User: The target is a thioredoxin-like protein from Desulfocapsaceae.

Target sequence: MSSIKWQTTLGYAEDSAIATRKPILLYFHDKNCIGCREMDKKTMASEEVVNFVNDHLIGLLIDSESKEAYDEYNTIWTPTLIVLDFHGREIQKTVGFHGPDSFLARMLLGTAKVYFAVGEYDAANVQFKKLMEKYPNSTTLPEAIFYHGINGYKQHNDPAALRRACEHLGEKYPESSWAKRATPYANL

Starting binder: MKKKGYEVEIKGNAFSEEIGMLTFTFKNGKKEKKIELLVESKNMTKEEIKEKAEEAFELFKEIN

Reply: None of these binders has been made or tested, so all structures and binding effects are predictions.

User: The first step changes the binder's Lys33Gln, in strand 4, and Ser41Val, in a loop. The start has no reliable pose to show what they touch. What happens?

Reply: The pair is superior by the score and becomes the working design. Binder Val41 rests against the target's Trp77, while Gln33 makes no lasting contact. A greasy side chain plausibly suits that aromatic ring better than serine, though neither change is isolated.

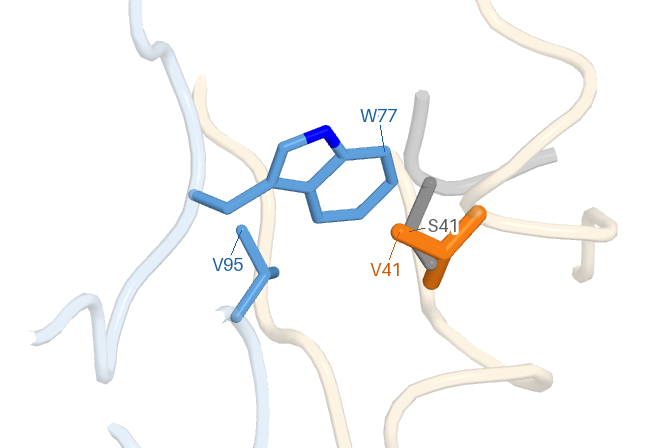
Ser41Val near target Trp77 and Val95, with the old side chain gray, the new one orange and the target's residues blue. These views use one predicted model apiece and draw its polar contacts as dashes; the discussion ignores those that don't recur across predictions.

User: What about Asn13Phe and Phe15Asp? Binder Asn13, in strand 2, touches target Cys33, and loop residue Phe15 grazes target Phe97.

Reply: These are predicted to be tolerated, with no real gain, so the working design stays. Phe13 spreads across the target's Asp30, Asn32 and Cys33, and Asp15 forms a backbone hydrogen bond with its Phe97. The added contacts bring no evident benefit.

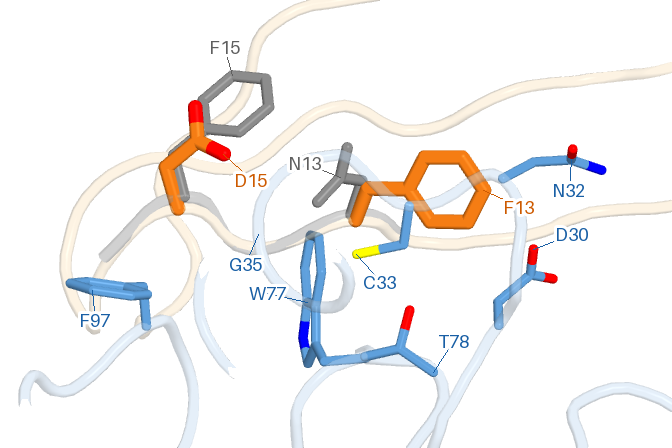
Asn13Phe and Phe15Asp beside target Asp30, Asn32, Cys33 and Phe97.

User: And Leu22Ile, in strand 3, with Val41Ile? Both old residues lean on target Trp77.

Reply: The result is superior by the score, and both changes are kept. The isoleucines still meet Trp77, but Ile22 also reaches target Ile76, and Ile41 target Val95. They probably cover this hydrophobic patch more fully.

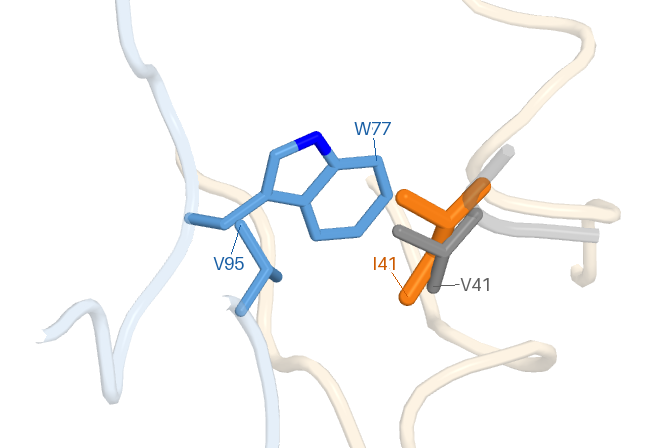
Val41Ile beside target Trp77 and Val95.

User: How do Asn13Lys and Ala14Leu fare? Asn13 touches target Cys33. Ala14, also in strand 2, sits against target Trp77 and pairs its backbone with target Thr78.

Reply: They are predicted to be severely damaging and are dropped. No dependable pose remains. Leucine may be too bulky where the backbones come so close, although the lysine could contribute.

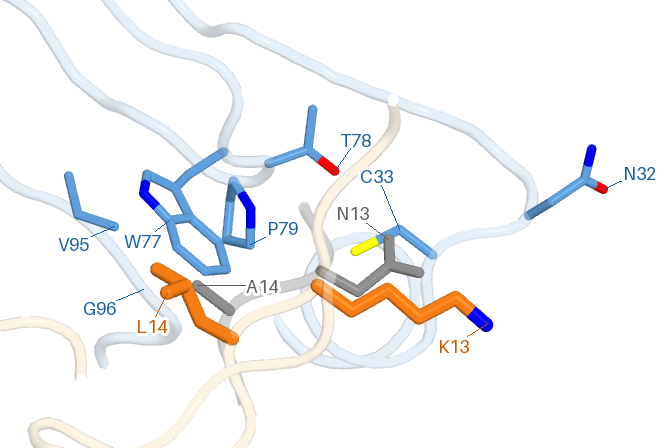
Ala14Leu and Asn13Lys laid onto the earlier design's pose, near target Cys33, Trp77 and Thr78.

User: Next come Glu18Asp, Ile22Leu and Lys50Met. Ile22 contacts target Ile76 and Trp77; Glu18, in a loop, and Lys50, in the helix, have no stable partner.

Reply: This variant is inferior by the score, so Ile22 stays. Leu22 holds Trp77 but loses Ile76, and binder Glu17 loses a hydrogen bond to target His98. Asp18 and Met50 make no lasting contact. Isoleucine's branching may fit the patch better, though it never changes alone.

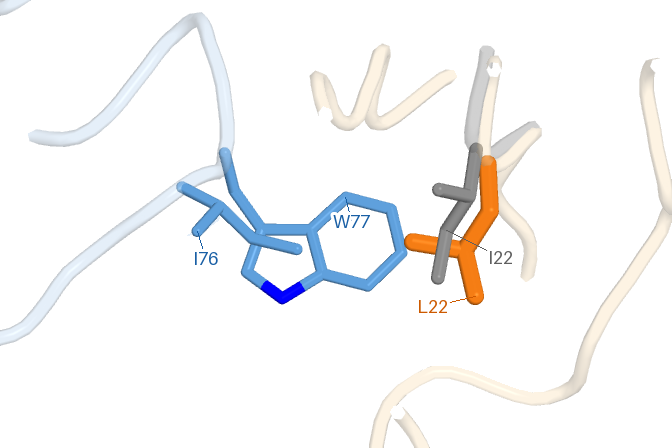
Ile22Leu beside target Ile76 and Trp77.

User: What of Gly12Pro, Ala14Val and Ile22Leu? Gly12, in strand 2, makes backbone hydrogen bonds with target Ile76 and Thr78. Ala14 meets target Trp77 and Thr78, and Ile22 the Ile76 and Trp77 patch.

Reply: The set is far inferior by the score and is discarded. The binder has no convincing placement. Proline lacks the amide hydrogen used in strand pairing, and valine may crowd the target, so either could be responsible.

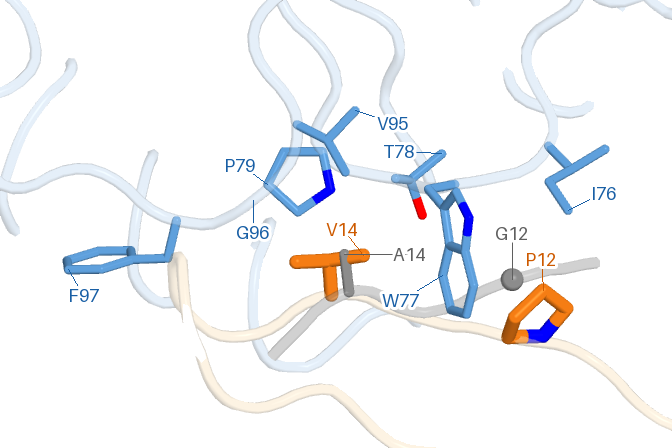
Ala14Val and Gly12Pro near target Ile76, Trp77 and Thr78.

User: Consider Ser16Ala and Val39Leu. Loop residue Ser16 brushes target Val95, Gly96 and Phe97, while Val39, in strand 4, presses on target Trp77.

Reply: Together they are predicted to be strongly damaging, and neither is kept. Ala16 still brushes Gly96 and Phe97, but Leu39 leaves Trp77. Binder Met44 and Ile49 lose target Trp77 and Ile76 respectively, and binder Glu17 loses its salt bridge to target Arg106.

New polar links form, from binder Ala14, Lys42 and Lys46 to target Phe97, Trp77 and Asp71 respectively. They apparently cannot replace the lost hydrophobic packing.

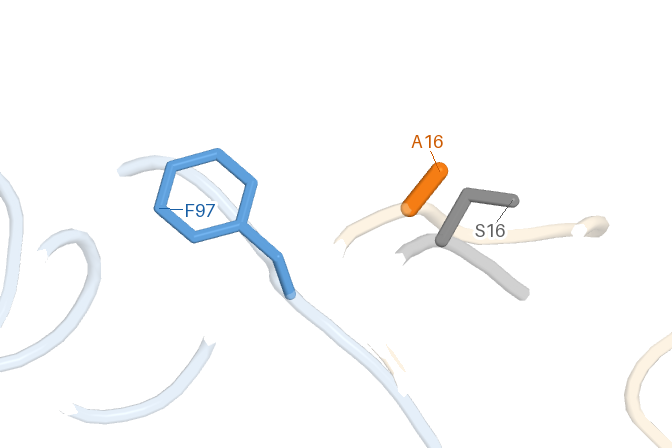
Ser16Ala beside target Phe97.

User: What follows from Ala14Pro, Phe15Gly and Ile22Leu? Ala14 contacts target Trp77 and Thr78, Phe15 skims target Phe97, and Ile22 covers target Ile76 and Trp77.

Reply: By the score this is far inferior, leaving the working design unchanged. No trustworthy pose emerges. Proline at 14 probably disrupts the backbone pairing, though the other changes may add to the harm.

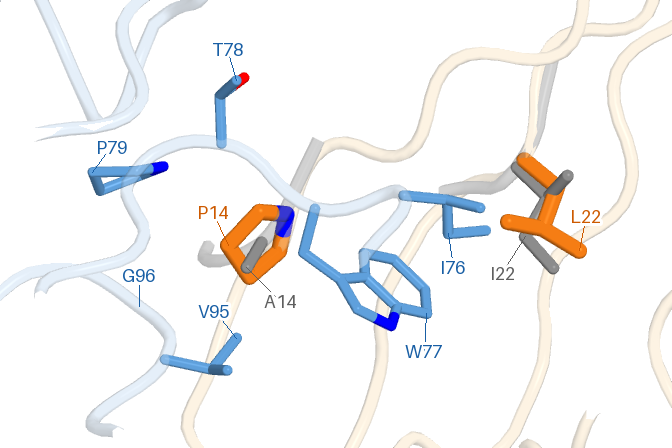
Ala14Pro and Ile22Leu laid onto the earlier design's pose, near target Ile76, Trp77 and Thr78.

User: How about Asn13Asp, with Ile19Glu and Met21Ile in strand 3? Asn13 touches target Cys33, Ile19 has no regular partner, and Met21 grazes target Trp77.

Reply: These are predicted to be highly advantageous, and all three join the working design. Asp13 lies against the target's Cys33 and Ile34 and hydrogen-bonds to the backbone of its Ile34 and Gly35. Those residues begin a helix, where exposed amide groups welcome a negative charge.

That is the likeliest reason, since Glu19 makes no lasting contact and Ile21 only grazes Trp77, but it is not isolated. Binder Ala14 also gains a backbone bond to target Phe97, and binder Glu17 trades its bonds with target His98 and Arg106 for one with Ser102.

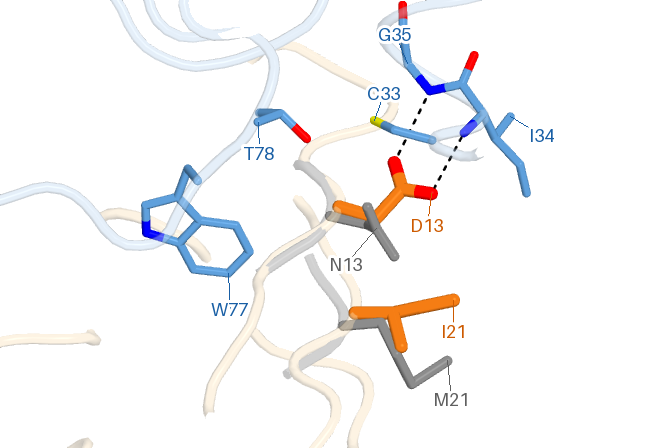
Asn13Asp and Met21Ile near target Cys33, Ile34, Gly35 and Trp77.

User: And Lys2Arg, in strand 1, with Lys27Arg, in strand 3? Neither lysine has a steady partner on the target.

Reply: The swaps are predicted to be tolerated, but score about the same and are not adopted. The arginines find no partner either, and keeping the charge away from the interface presumably alters little.

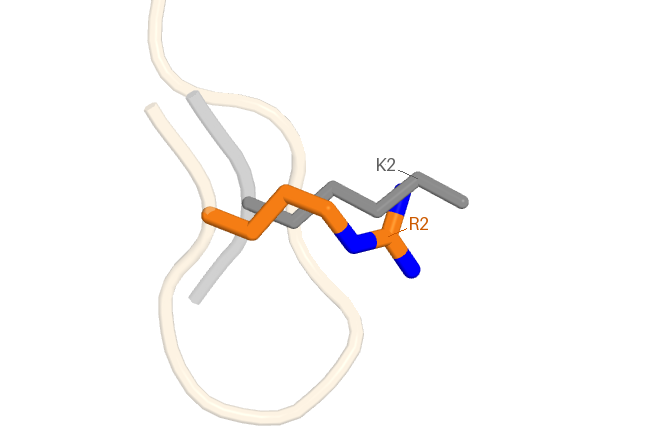
Lys2Arg, with no target residue close enough to be drawn.

User: What do Ala14Thr and Ile41Met do? Ala14 touches target Trp77 and now pairs with both Thr78 and Phe97. Ile41 spans target Trp77 and Val95.

Reply: They are predicted to be very damaging and are set aside. The pose becomes unreliable. Branched threonine may not fit alanine's space, and flexible methionine may cover the patch less well.

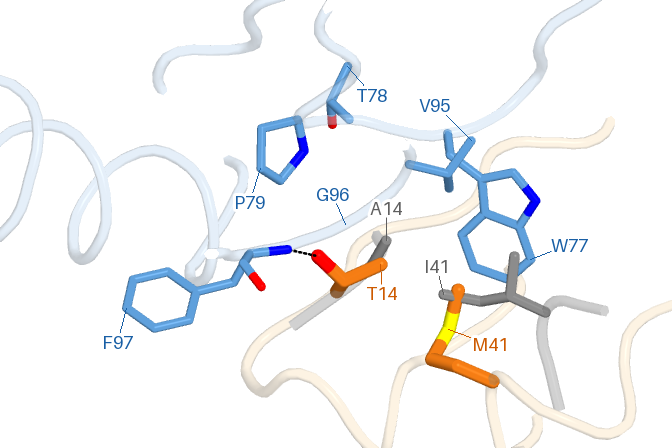
Ala14Thr and Ile41Met near target Trp77, Thr78, Val95 and Phe97.

User: Take Ala14Asp, Glu17Gly and Gly20Arg. Ala14 meets target Trp77, Thr78 and Phe97. Loop residue Glu17 touches target His98 and bonds to Ser102, while Gly20, in strand 3, skims target Trp77.

Reply: This combination is far inferior by the score and is not retained. No clear binding mode survives. Burying a charge at 14 would be costly, though removing Glu17's side chain or crowding Trp77 with arginine could also matter.

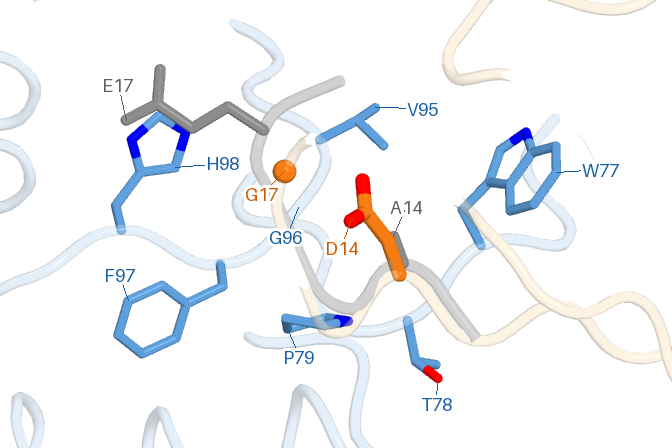
Ala14Asp and Glu17Gly near target Trp77, Thr78, Phe97 and His98.

User: What about Ala14Gly, Phe15Ala and Glu17Asp? Ala14 has its contacts with target Trp77, Thr78 and Phe97; Phe15 brushes target Ile34, Gly35 and Phe97; Glu17 meets target His98 and Ser102.

Reply: The trio is predicted to be strongly damaging, so the working design stands. Gly14 keeps the backbone bonds but loses Trp77, and Ala15 brushes the same residues as before. Asp17 touches His98 and bonds to Phe97's backbone, but misses Ser102. Alanine's methyl group and glutamate's reach may both count.

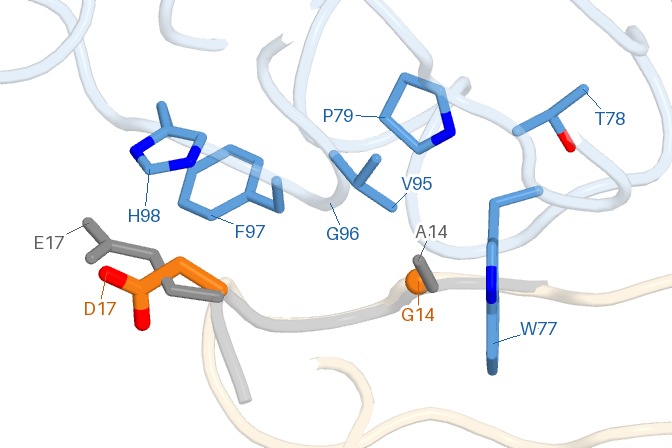
Ala14Gly and Glu17Asp near target Trp77, Thr78, Phe97 and His98.

User: And Asp13Glu with Glu17Arg? Asp13 caps the target helix at Ile34 and Gly35 and touches Cys33. Glu17 contacts target His98 and Ser102.

Reply: The pair is far inferior by the score and is left behind. Glu13 loses the cap and merely grazes target Asn32, Cys33, Trp77 and Thr78. Arg17 keeps His98 but bonds to target Phe97's backbone instead of Ser102, and binder Ala14 loses its Phe97 bond. Glutamate seems too long for the cap, and arginine may be unwelcome near target Arg106.

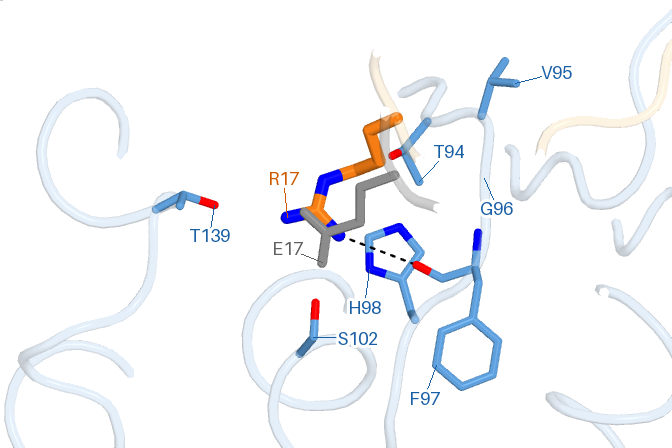
Glu17Arg near target Phe97, His98 and Ser102.

User: How do Phe15Glu and Ile22Val fare? Phe15 lightly touches target Ile34, Gly35 and Phe97, and Ile22 rests on target Ile76 and Trp77.

Reply: They are predicted to be severely damaging and are not carried forward. Val22 keeps both partners, and Glu15 skims Gly35 and Phe97. Binder Lys11 gains contacts with target Asp30 and Thr78, and Glu17 a bond to target His98. However, binder Asp13 loses its packing on Ile34 and its bond to Gly35. A weakened cap may contribute, but the contacts do not fully explain so large a drop.

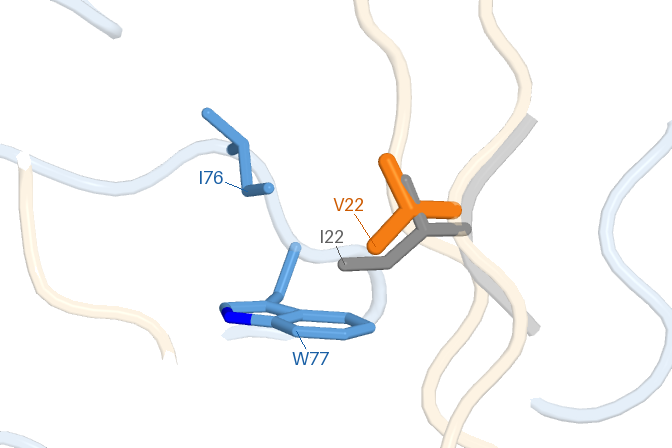
Ile22Val beside target Ile76 and Trp77.

User: Which design is best overall, and what does this target want?

Reply: The best carries Asn13Asp, Ile19Glu, Met21Ile, Leu22Ile, Lys33Gln and Ser41Ile. It is far superior to the start by the score, and its interface is predicted with confidence.

Final binder: MKKKGYEVEIKGDAFSEEEGIITFTFKNGKKEQKIELLVEIKNMTKEEIKEKAEEAFELFKEIN

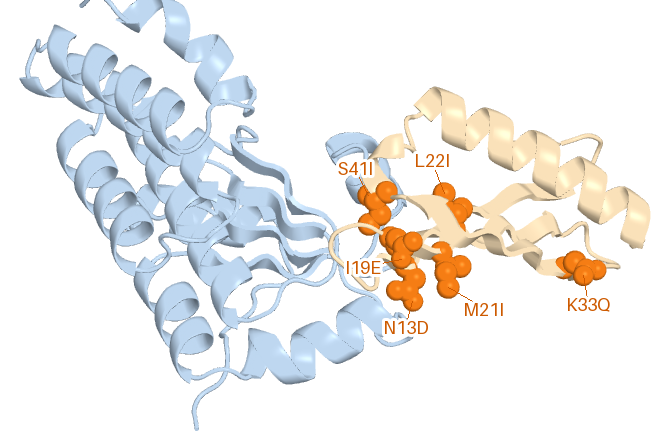
The whole final complex, with the target pale blue, the binder pale orange and side chains that differ from the start as orange spheres.

The predictions favor a binder strand whose Gly12 and Ala14 pair with the backbone of target Ile76, Thr78 and Phe97. Between them, a short acidic side chain, Asp13, caps the target helix at Ile34 and Gly35. Binder Glu17 reaches target His98 and Ser102, and binder Lys11 forms a salt bridge with target Glu65, although binder Glu9 puts a like charge nearby.

They also favor hydrophobic cover for the target's Ile76, Trp77 and Val95, supplied by binder Ile10, Ile22, Val39, Ile41, Met44 and Ile49, with beta-branched side chains at 22, 39 and 41.

They disfavor proline in the pairing strand, anything larger or smaller than alanine at 14, a longer acid at 13, and losing glutamate at 17. These changes all come in combinations, so each individual preference remains an inference.